# Mutations in a helical minibinder against ribosomal protein uL29

The starting design is a 78-residue minibinder that lays its first and third helices against a helical stretch of large ribosomal subunit protein uL29 from Sphingopyxis alaskensis. Nothing here has been tested at the bench: the structures and all effects on binding are computed predictions.

Target sequence: MAKTDDFKAKTDDQLAEQLGELKREAFNLRFQAATGQLEKASRVKEVRRSIARIKTVQTERARSAAK

Starting binder sequence: SAEELAAELLRMLKRILDDIKRRDFASAWRGFNAFKRKVLAESSQLEPVDARFFLKMIPKIEDALIQLEAQSRRRNNQ

Computed backbone of the complex, before any changes:
Amino acid sequence: MAKTDDFKAKTDDQLAEQLGELKREAFNLRFQAATGQLEKASRVKEVRRSIARIKTVQTERARSAAK
Amino acid sequence: SAEELAAELLRMLKRILDDIKRRDFASAWRGFNAFKRKVLAESSQLEPVDARFFLKMIPKIEDALIQLEAQSRRRNNQ
Repeated sequence: MAKTDDFKAKTDDQLAEQLGELKREAFNLRFQAATGQLEKASRVKEVRRSIARIKTVQTERARSAAK
Repeated sequence: SAEELAAELLRMLKRILDDIKRRDFASAWRGFNAFKRKVLAESSQLEPVDARFFLKMIPKIEDALIQLEAQSRRRNNQ
């Protein structure tokens, strides 16, 4: 499971769907932290990194399409 | 669009959380009430997964605000 998030292999629709899921999870984690209920602190960093990677792929594709 | 509405609602949630972190409960309650009204009025315009998420957040945020504000008042009154 070490390289399970190959975002470059996903379609634009798949990336948008996964980004939505990760953004919802990111809020839940922040909410848990603010209320003292956070159980998986390492998951916060994983989610933030995945969001950043998806946004990078989306930006690269948008730039390529504009050319 | 459904995506634009979901993004707006998520931004409102993030602002509420920031207000809570600053212990600005007056602003947090105003933001929560605005969020709740908008979700209830417009949830049919969301994708089902987003509507479920936002509707579930309403009672969670309300309960958290009640508990956290009460904790803050005890701390201040001692």

Two aromatic target residues, F27 and F31, form the center of the site. Binder L10, L13 and F53 gather around F27, binder K60, I61 and A64 surround F31, and binder L17 and M57 touch both rings. The border is positively charged. Target R24 forms a salt bridge with binder D50 and rests against binder V49 and F53, while target R30 touches binder L17 and lies near two like charges, binder K14 and K21.

All mutations are in the binder. Each design is made from, and compared with, the baseline, meaning the best design so far.

## Design 1: L17V and D50E

Together, L17V and D50E are expected to reduce affinity. In the baseline, L17 touches target F27, R30 and F31, and D50 pairs with target R24. The variant cannot be placed reliably, so its contacts are unknown. Valine, which branches next to the backbone, may suit the helix poorly, or the longer glutamate may misalign the salt bridge.

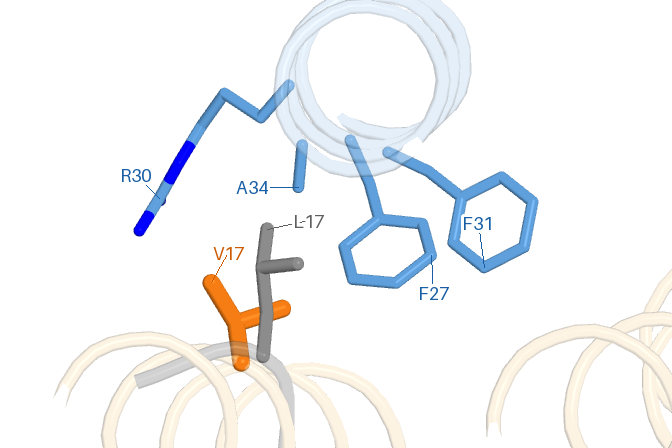
L17V overlaid on the baseline pose, with the old side chain gray, the new one orange, and target F27, R30, F31 and A34 blue. These views use one predicted model apiece and draw its polar contacts as dashes; some don't hold up in repeat predictions, and the text doesn't count them.

## Design 2: L10V and L17Y

The design carrying L10V and L17Y is predicted to bind more weakly. Both leucines lie against target F27 in the baseline, and no dependable arrangement emerges once they are replaced. Valine may fall short of the ring, while tyrosine may be too bulky for the space between target F27, R30 and F31.

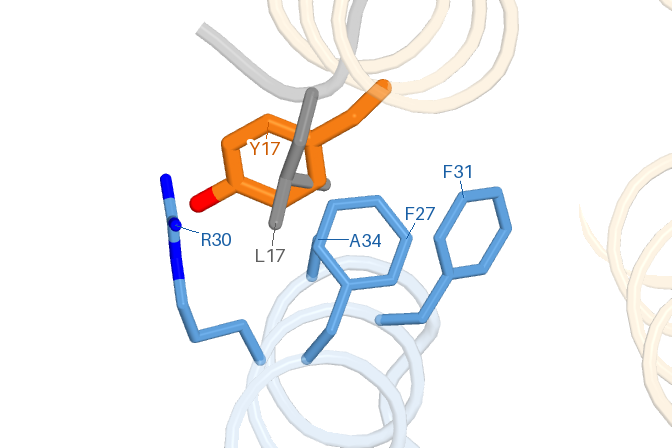
L17Y beside target F27, R30, F31 and A34.

## Design 3: L13Q and D50L

The calculation disfavors L13Q with D50L. Glutamine puts a polar amide where L13 meets target F27, and leucine cannot reproduce the salt bridge from D50 to target R24. Losing that charge pair is a plausible cost, though the variant's position on the target is uncertain and neither mutation is isolated.

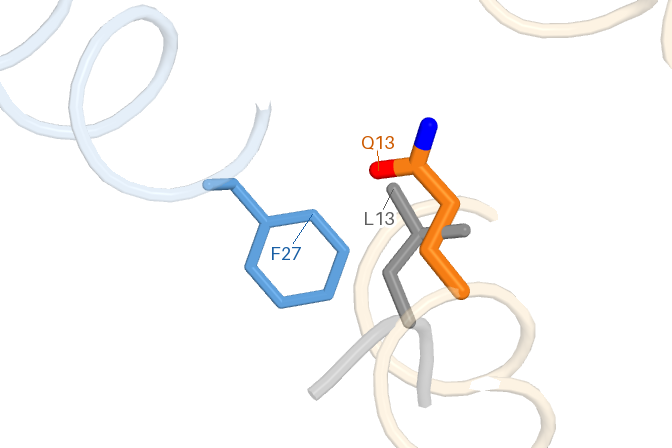
L13Q next to target F27.

## Design 4: A7D and D18E

A7D and D18E are expected to enhance affinity greatly. A7 has no consistent partner, whereas D7 forms a salt bridge with target K23. D18 only grazes target R30, and the longer E18 forms a salt bridge with it. Helix 1 now complements a positive charge on each side of the aromatic center, which probably explains the gain, although each mutation's share is unknown. Both enter the baseline.

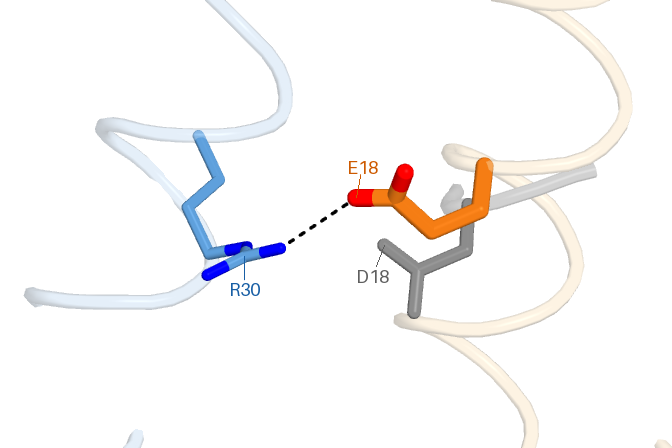
D18E with target R30.

## Design 5: M57I and I61W

With M57I and I61W, predicted binding is much weaker. In the current baseline, M57 contacts target F27 and I61 contacts target F31; the variant has no trustworthy placement. A stiffer isoleucine and a large indole may both fit poorly where helix 3 meets the rings.

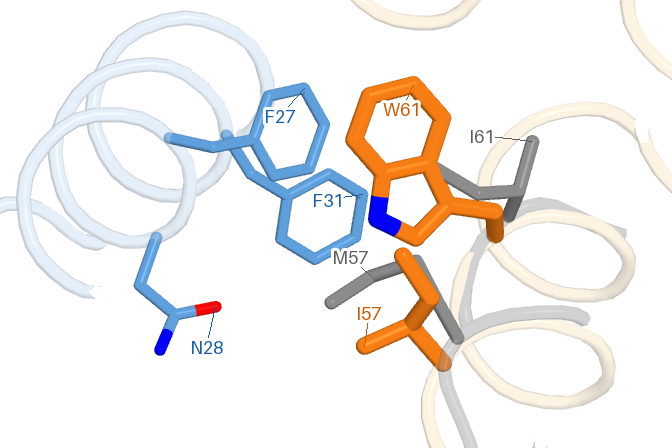
I61W and M57I overlaid on the baseline pose, with target F27, N28 and F31.

## Design 6: L17K and E18D

L17K combined with E18D is strongly disfavored by the calculation. Lysine brings a positive charge to a position lying against target F27, F31 and R30, while aspartate shortens the acid that pairs with R30. The new contacts cannot be resolved, but burying a lysine beside an arginine seems the likelier problem on chemical grounds.

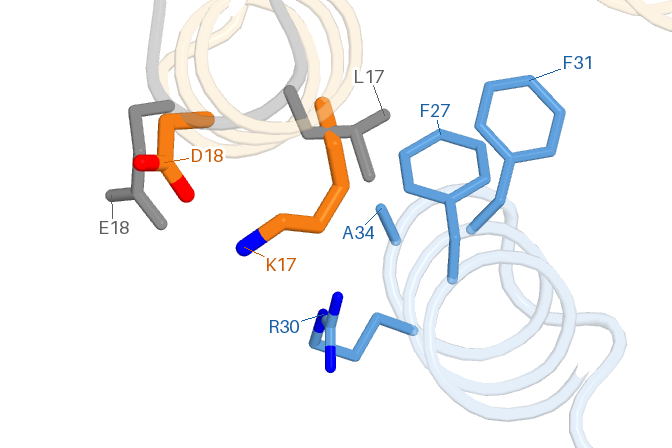
L17K and E18D near target F27, R30, F31 and A34.

## Design 7: D7E and F53D

A large drop in affinity is expected from D7E and F53D. The first keeps the charge that pairs with target K23. The second replaces a ring lying against target R24 and F27 with a small carboxylate. No reliable complex is obtained, and the lost aromatic surface is the more plausible cause.

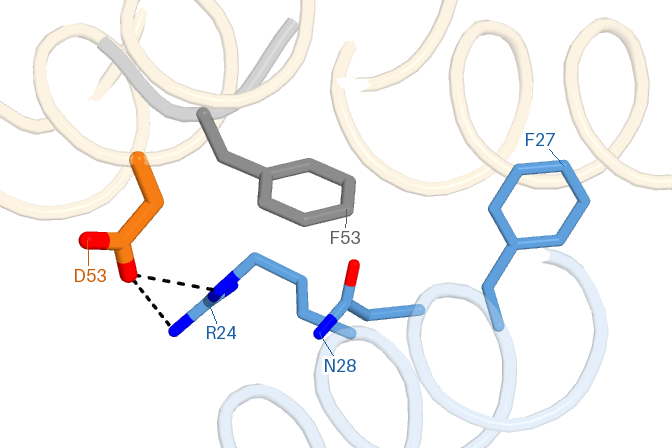
F53D facing target R24, F27 and N28.

## Design 8: F53S

F53S alone is predicted to weaken binding sharply. Here the effect belongs to position 53, and the binder's placement again becomes uncertain. Phenylalanine can cover both the target F27 ring and the long side chain of target R24, which a small polar serine presumably cannot.

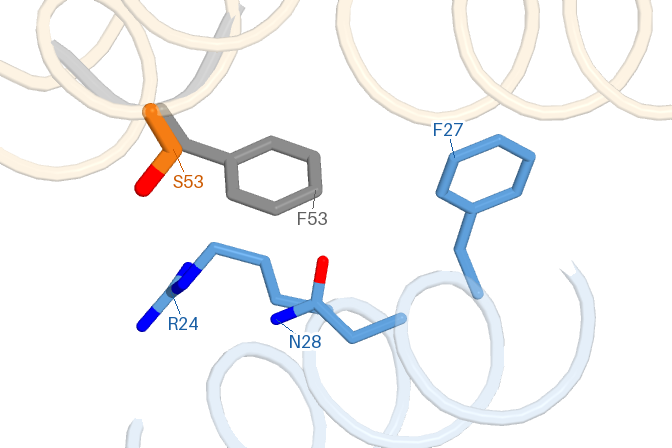
F53S overlaid on the baseline pose, with target R24, F27 and N28.

## Design 9: L10P

The calculation strongly disfavors L10P. Baseline L10 rests against target K23, but proline keeps no stable contact. The salt bridge from D7 to target K23 and the contact from K14 to target R30 also vanish, while L68 newly touches target T35. Proline lacks the backbone NH needed for helical hydrogen bonding, so distortion of helix 1 could explain these wider changes.

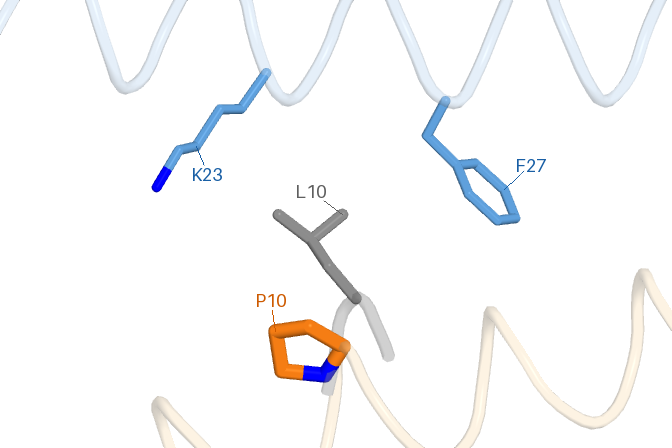
L10P with target K23 and F27.

## Design 10: K21A

The K21A design is predicted to bind more tightly and becomes the baseline. Neither lysine nor alanine holds a persistent target contact here, so direct contacts do not explain the result. K21 does lie near target R30 in the starting design, and removing its charge may ease repulsion. Alanine also suits helices well.

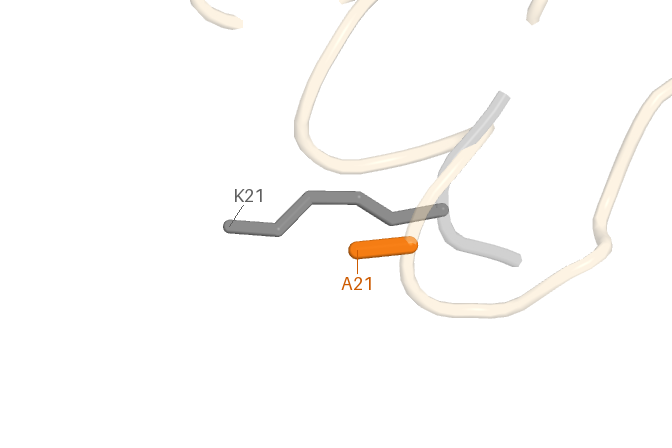
K21A, with no target residue close enough to be drawn.

## Design 11: L10W and D50Y

L10W and D50Y are expected to reduce affinity substantially. W10 reaches target R24 and F27 as well as the leucine's partner, K23, but Y50 only brushes target G20 and R24, giving up the salt bridge. D7 also loses target K23, and V49 loses target R24.

Elsewhere, binder I20 and M57 gain contacts with target A34 and F31 respectively, and binder R23 hydrogen-bonds to the backbone of A34. The added contacts apparently cannot make up for the lost charge pairs.

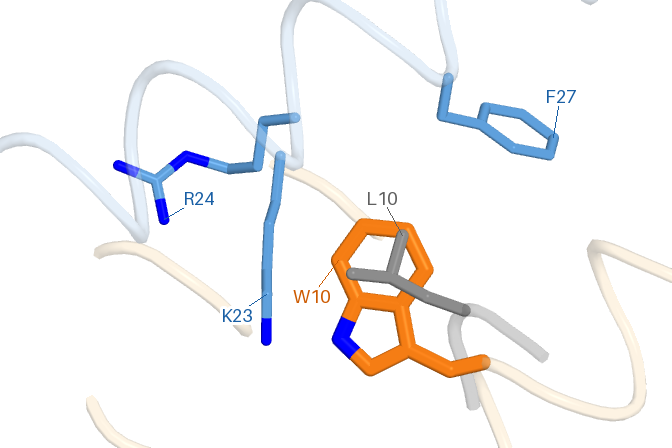
L10W alongside target K23, R24 and F27.

## Design 12: L13G and E18D

The calculation favors L13G with E18D, and both pass into the baseline. Glycine gives up most of the leucine's contact with target F27, while D18, the starting residue restored, keeps the salt bridge to target R30. Meanwhile L10 gains target F27, L17 gains target A34, and F53 gains target N28. Removing bulk at position 13 may let the neighbors settle closer, despite glycine's usual cost in a helix, but the two mutations are not separated.

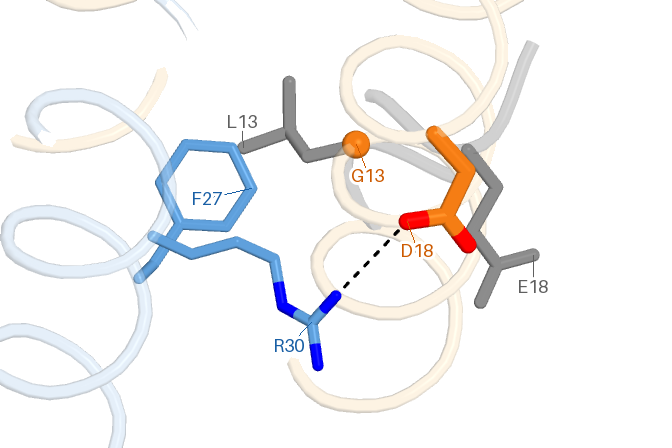
E18D and L13G with target F27 and R30.

## Design 13: E3D and F53G

Much weaker binding is predicted for E3D with F53G. In this baseline, E3 forms a salt bridge with target K23, and F53 spans target R24, F27 and N28. The variant finds no convincing placement. Deleting the ring is probably enough to explain this, given F53S, though the shorter acid may contribute.

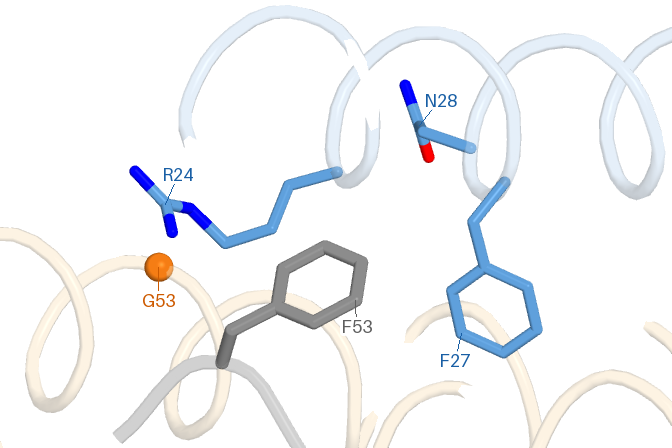
F53G opposite target R24, F27 and N28.

## Design 14: L17A and M57Q

L17A and M57Q leave predicted affinity about unchanged, so the baseline stands. A17 keeps target R30 and F31 but loses F27 and A34, and Q57 keeps target F27 but loses F31. The salt bridge from E3 to target K23 and the contact from A64 to target F31 also go. However, binder I16 and I20 now meet F31, with I20 also reaching A34, which suggests that neighbors can fill in around a small residue at 17.

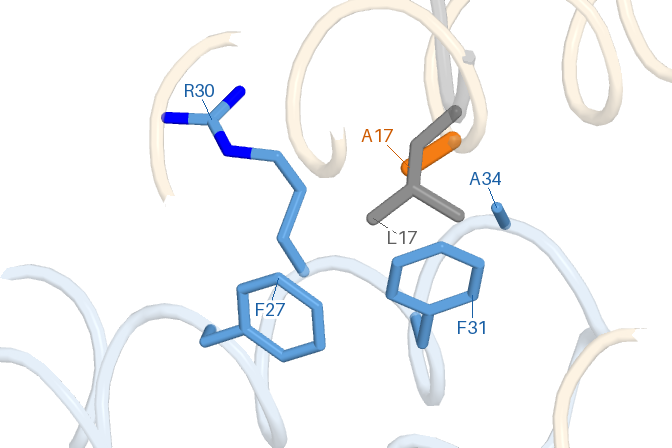
L17A among target F27, R30, F31 and A34.

## Design 15: G13A and L17I

The pair G13A and L17I is expected to reduce affinity. Alanine restores contact with target F27, and isoleucine retains target F27, R30 and F31 while losing A34. These modest changes give no clear explanation. The added methyl may hinder close approach, or branching near the backbone at 17 may be unfavorable, as suspected for valine.

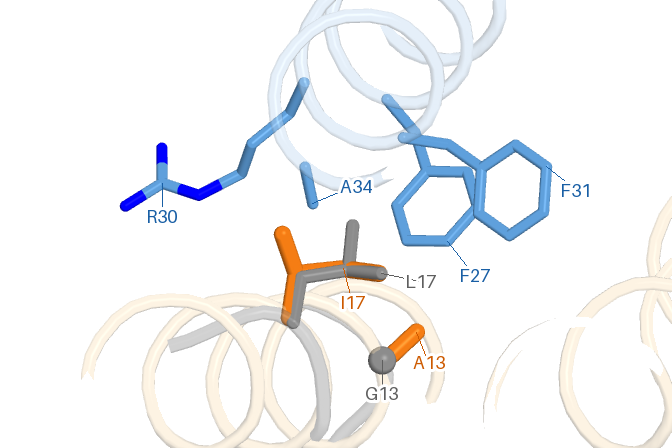
L17I and G13A beside target F27, R30, F31 and A34.

## Design 16: G13M and F53I

G13M together with F53I is heavily disfavored by the calculation. Methionine returns bulk beside target F27, and isoleucine removes the flat ring that covers target R24, F27 and N28. The resulting complex is too uncertain to read, and either change could spoil the fit around F27.

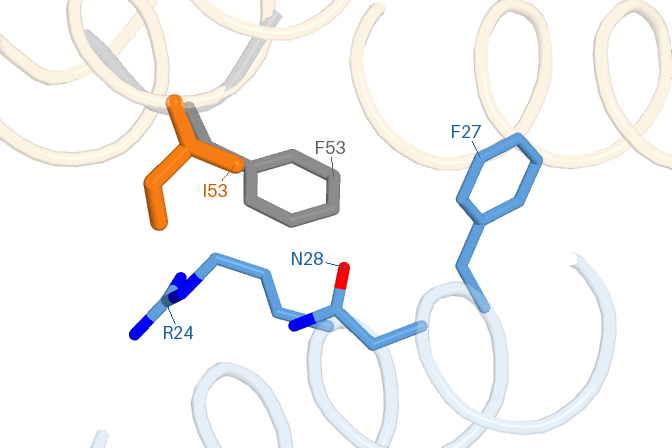
F53I overlaid on the baseline pose, with target R24, F27 and N28.

## Design 17: K14W and F53W

With K14W and F53W, the design is predicted to bind more weakly. W14 keeps the lysine's contact with target R30 and adds target A26 and F27, and binder I61 also gains F27. W53 holds target R24 and F27 but loses N28. The larger rings may fit less precisely even though they touch more of the target.

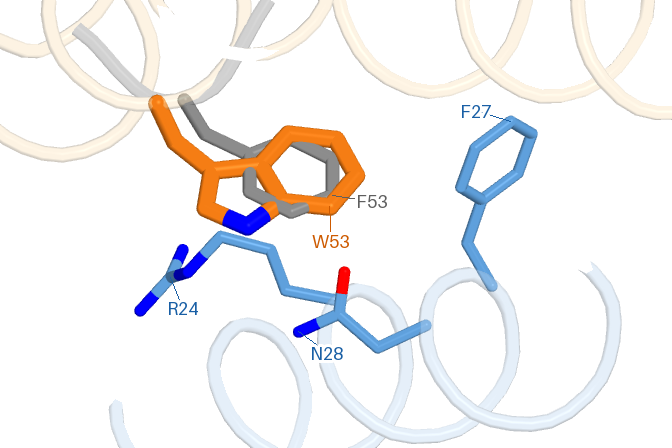
F53W with target R24, F27 and N28.

## Design 18: Q71E

Q71E makes essentially no difference to expected affinity and is not carried forward. Neither residue at this helix 3 position engages the target consistently. Extra negative charge seems to offer little without a positive partner nearby.

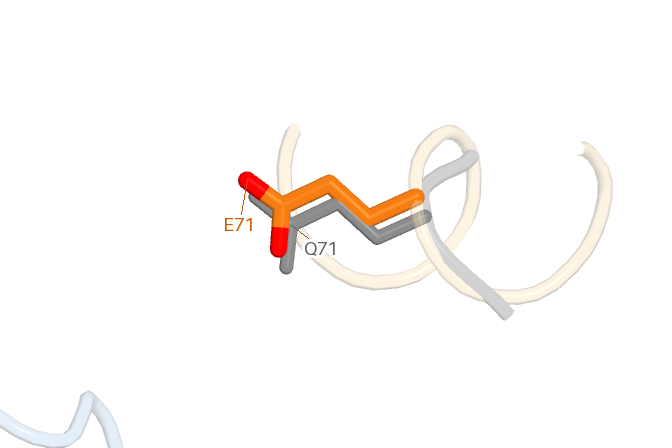
Q71E, with no target residue near enough to be shown.

## Design 19: F53W and K60I

F53W and K60I are expected to reduce affinity markedly. W53 again keeps target R24 and F27 while losing N28. I60 touches target F31 as the lysine does, but M57 loses its contact with that ring. Both designs containing W53 fare poorly, which suggests that phenylalanine fits better, although each has a second mutation that may share the blame.

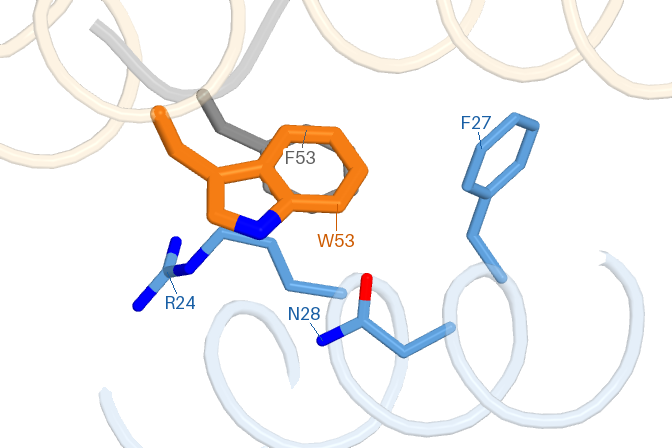
F53W against target R24, F27 and N28.

## The best design: A7D, L13G and K21A

Design 12 ranks highest overall. It is predicted to bind much more tightly than the starting design, and its interface is modelled with confidence. It carries A7D, L13G and K21A, with position 18 back at aspartate.

Final binder sequence: SAEELADELLRMGKRILDDIARRDFASAWRGFNAFKRKVLAESSQLEPVDARFFLKMIPKIEDALIQLEAQSRRRNNQ

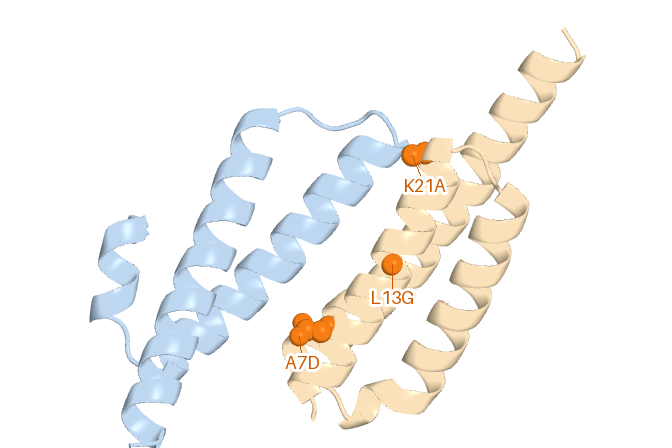
The whole final complex, with the target pale blue, the binder pale orange, and side chains that differ from the start as orange spheres.

## What this target wants from a binder

The predictions favor a closely fitted nonpolar surface around target F27 and F31, supplied by binder L10, L17, F53, M57, I61, A64 and the aliphatic part of K60. Phenylalanine at 53 has the clearest support, since every design replacing it ranks lower. Leucine suits position 17, though alanine is tolerated alongside M57Q. Glycine is favored at 13 in combination with D18, possibly because it leaves room for its neighbors.

Around that center, the predictions favor acids facing the target's basic residues: binder E3 and D7 for K23, D50 for R24, and aspartate or glutamate at 18 for R30. Alanine is preferred to lysine at binder position 21.

The calculations argue against proline at 10 and loss of the ring at 53. Less directly, because the evidence comes from paired mutations, they discourage lysine at 17, giving up the acid at 50, and adding tryptophan or tyrosine to the interface. Fit and well-placed charge appear to matter more here than extra contacts.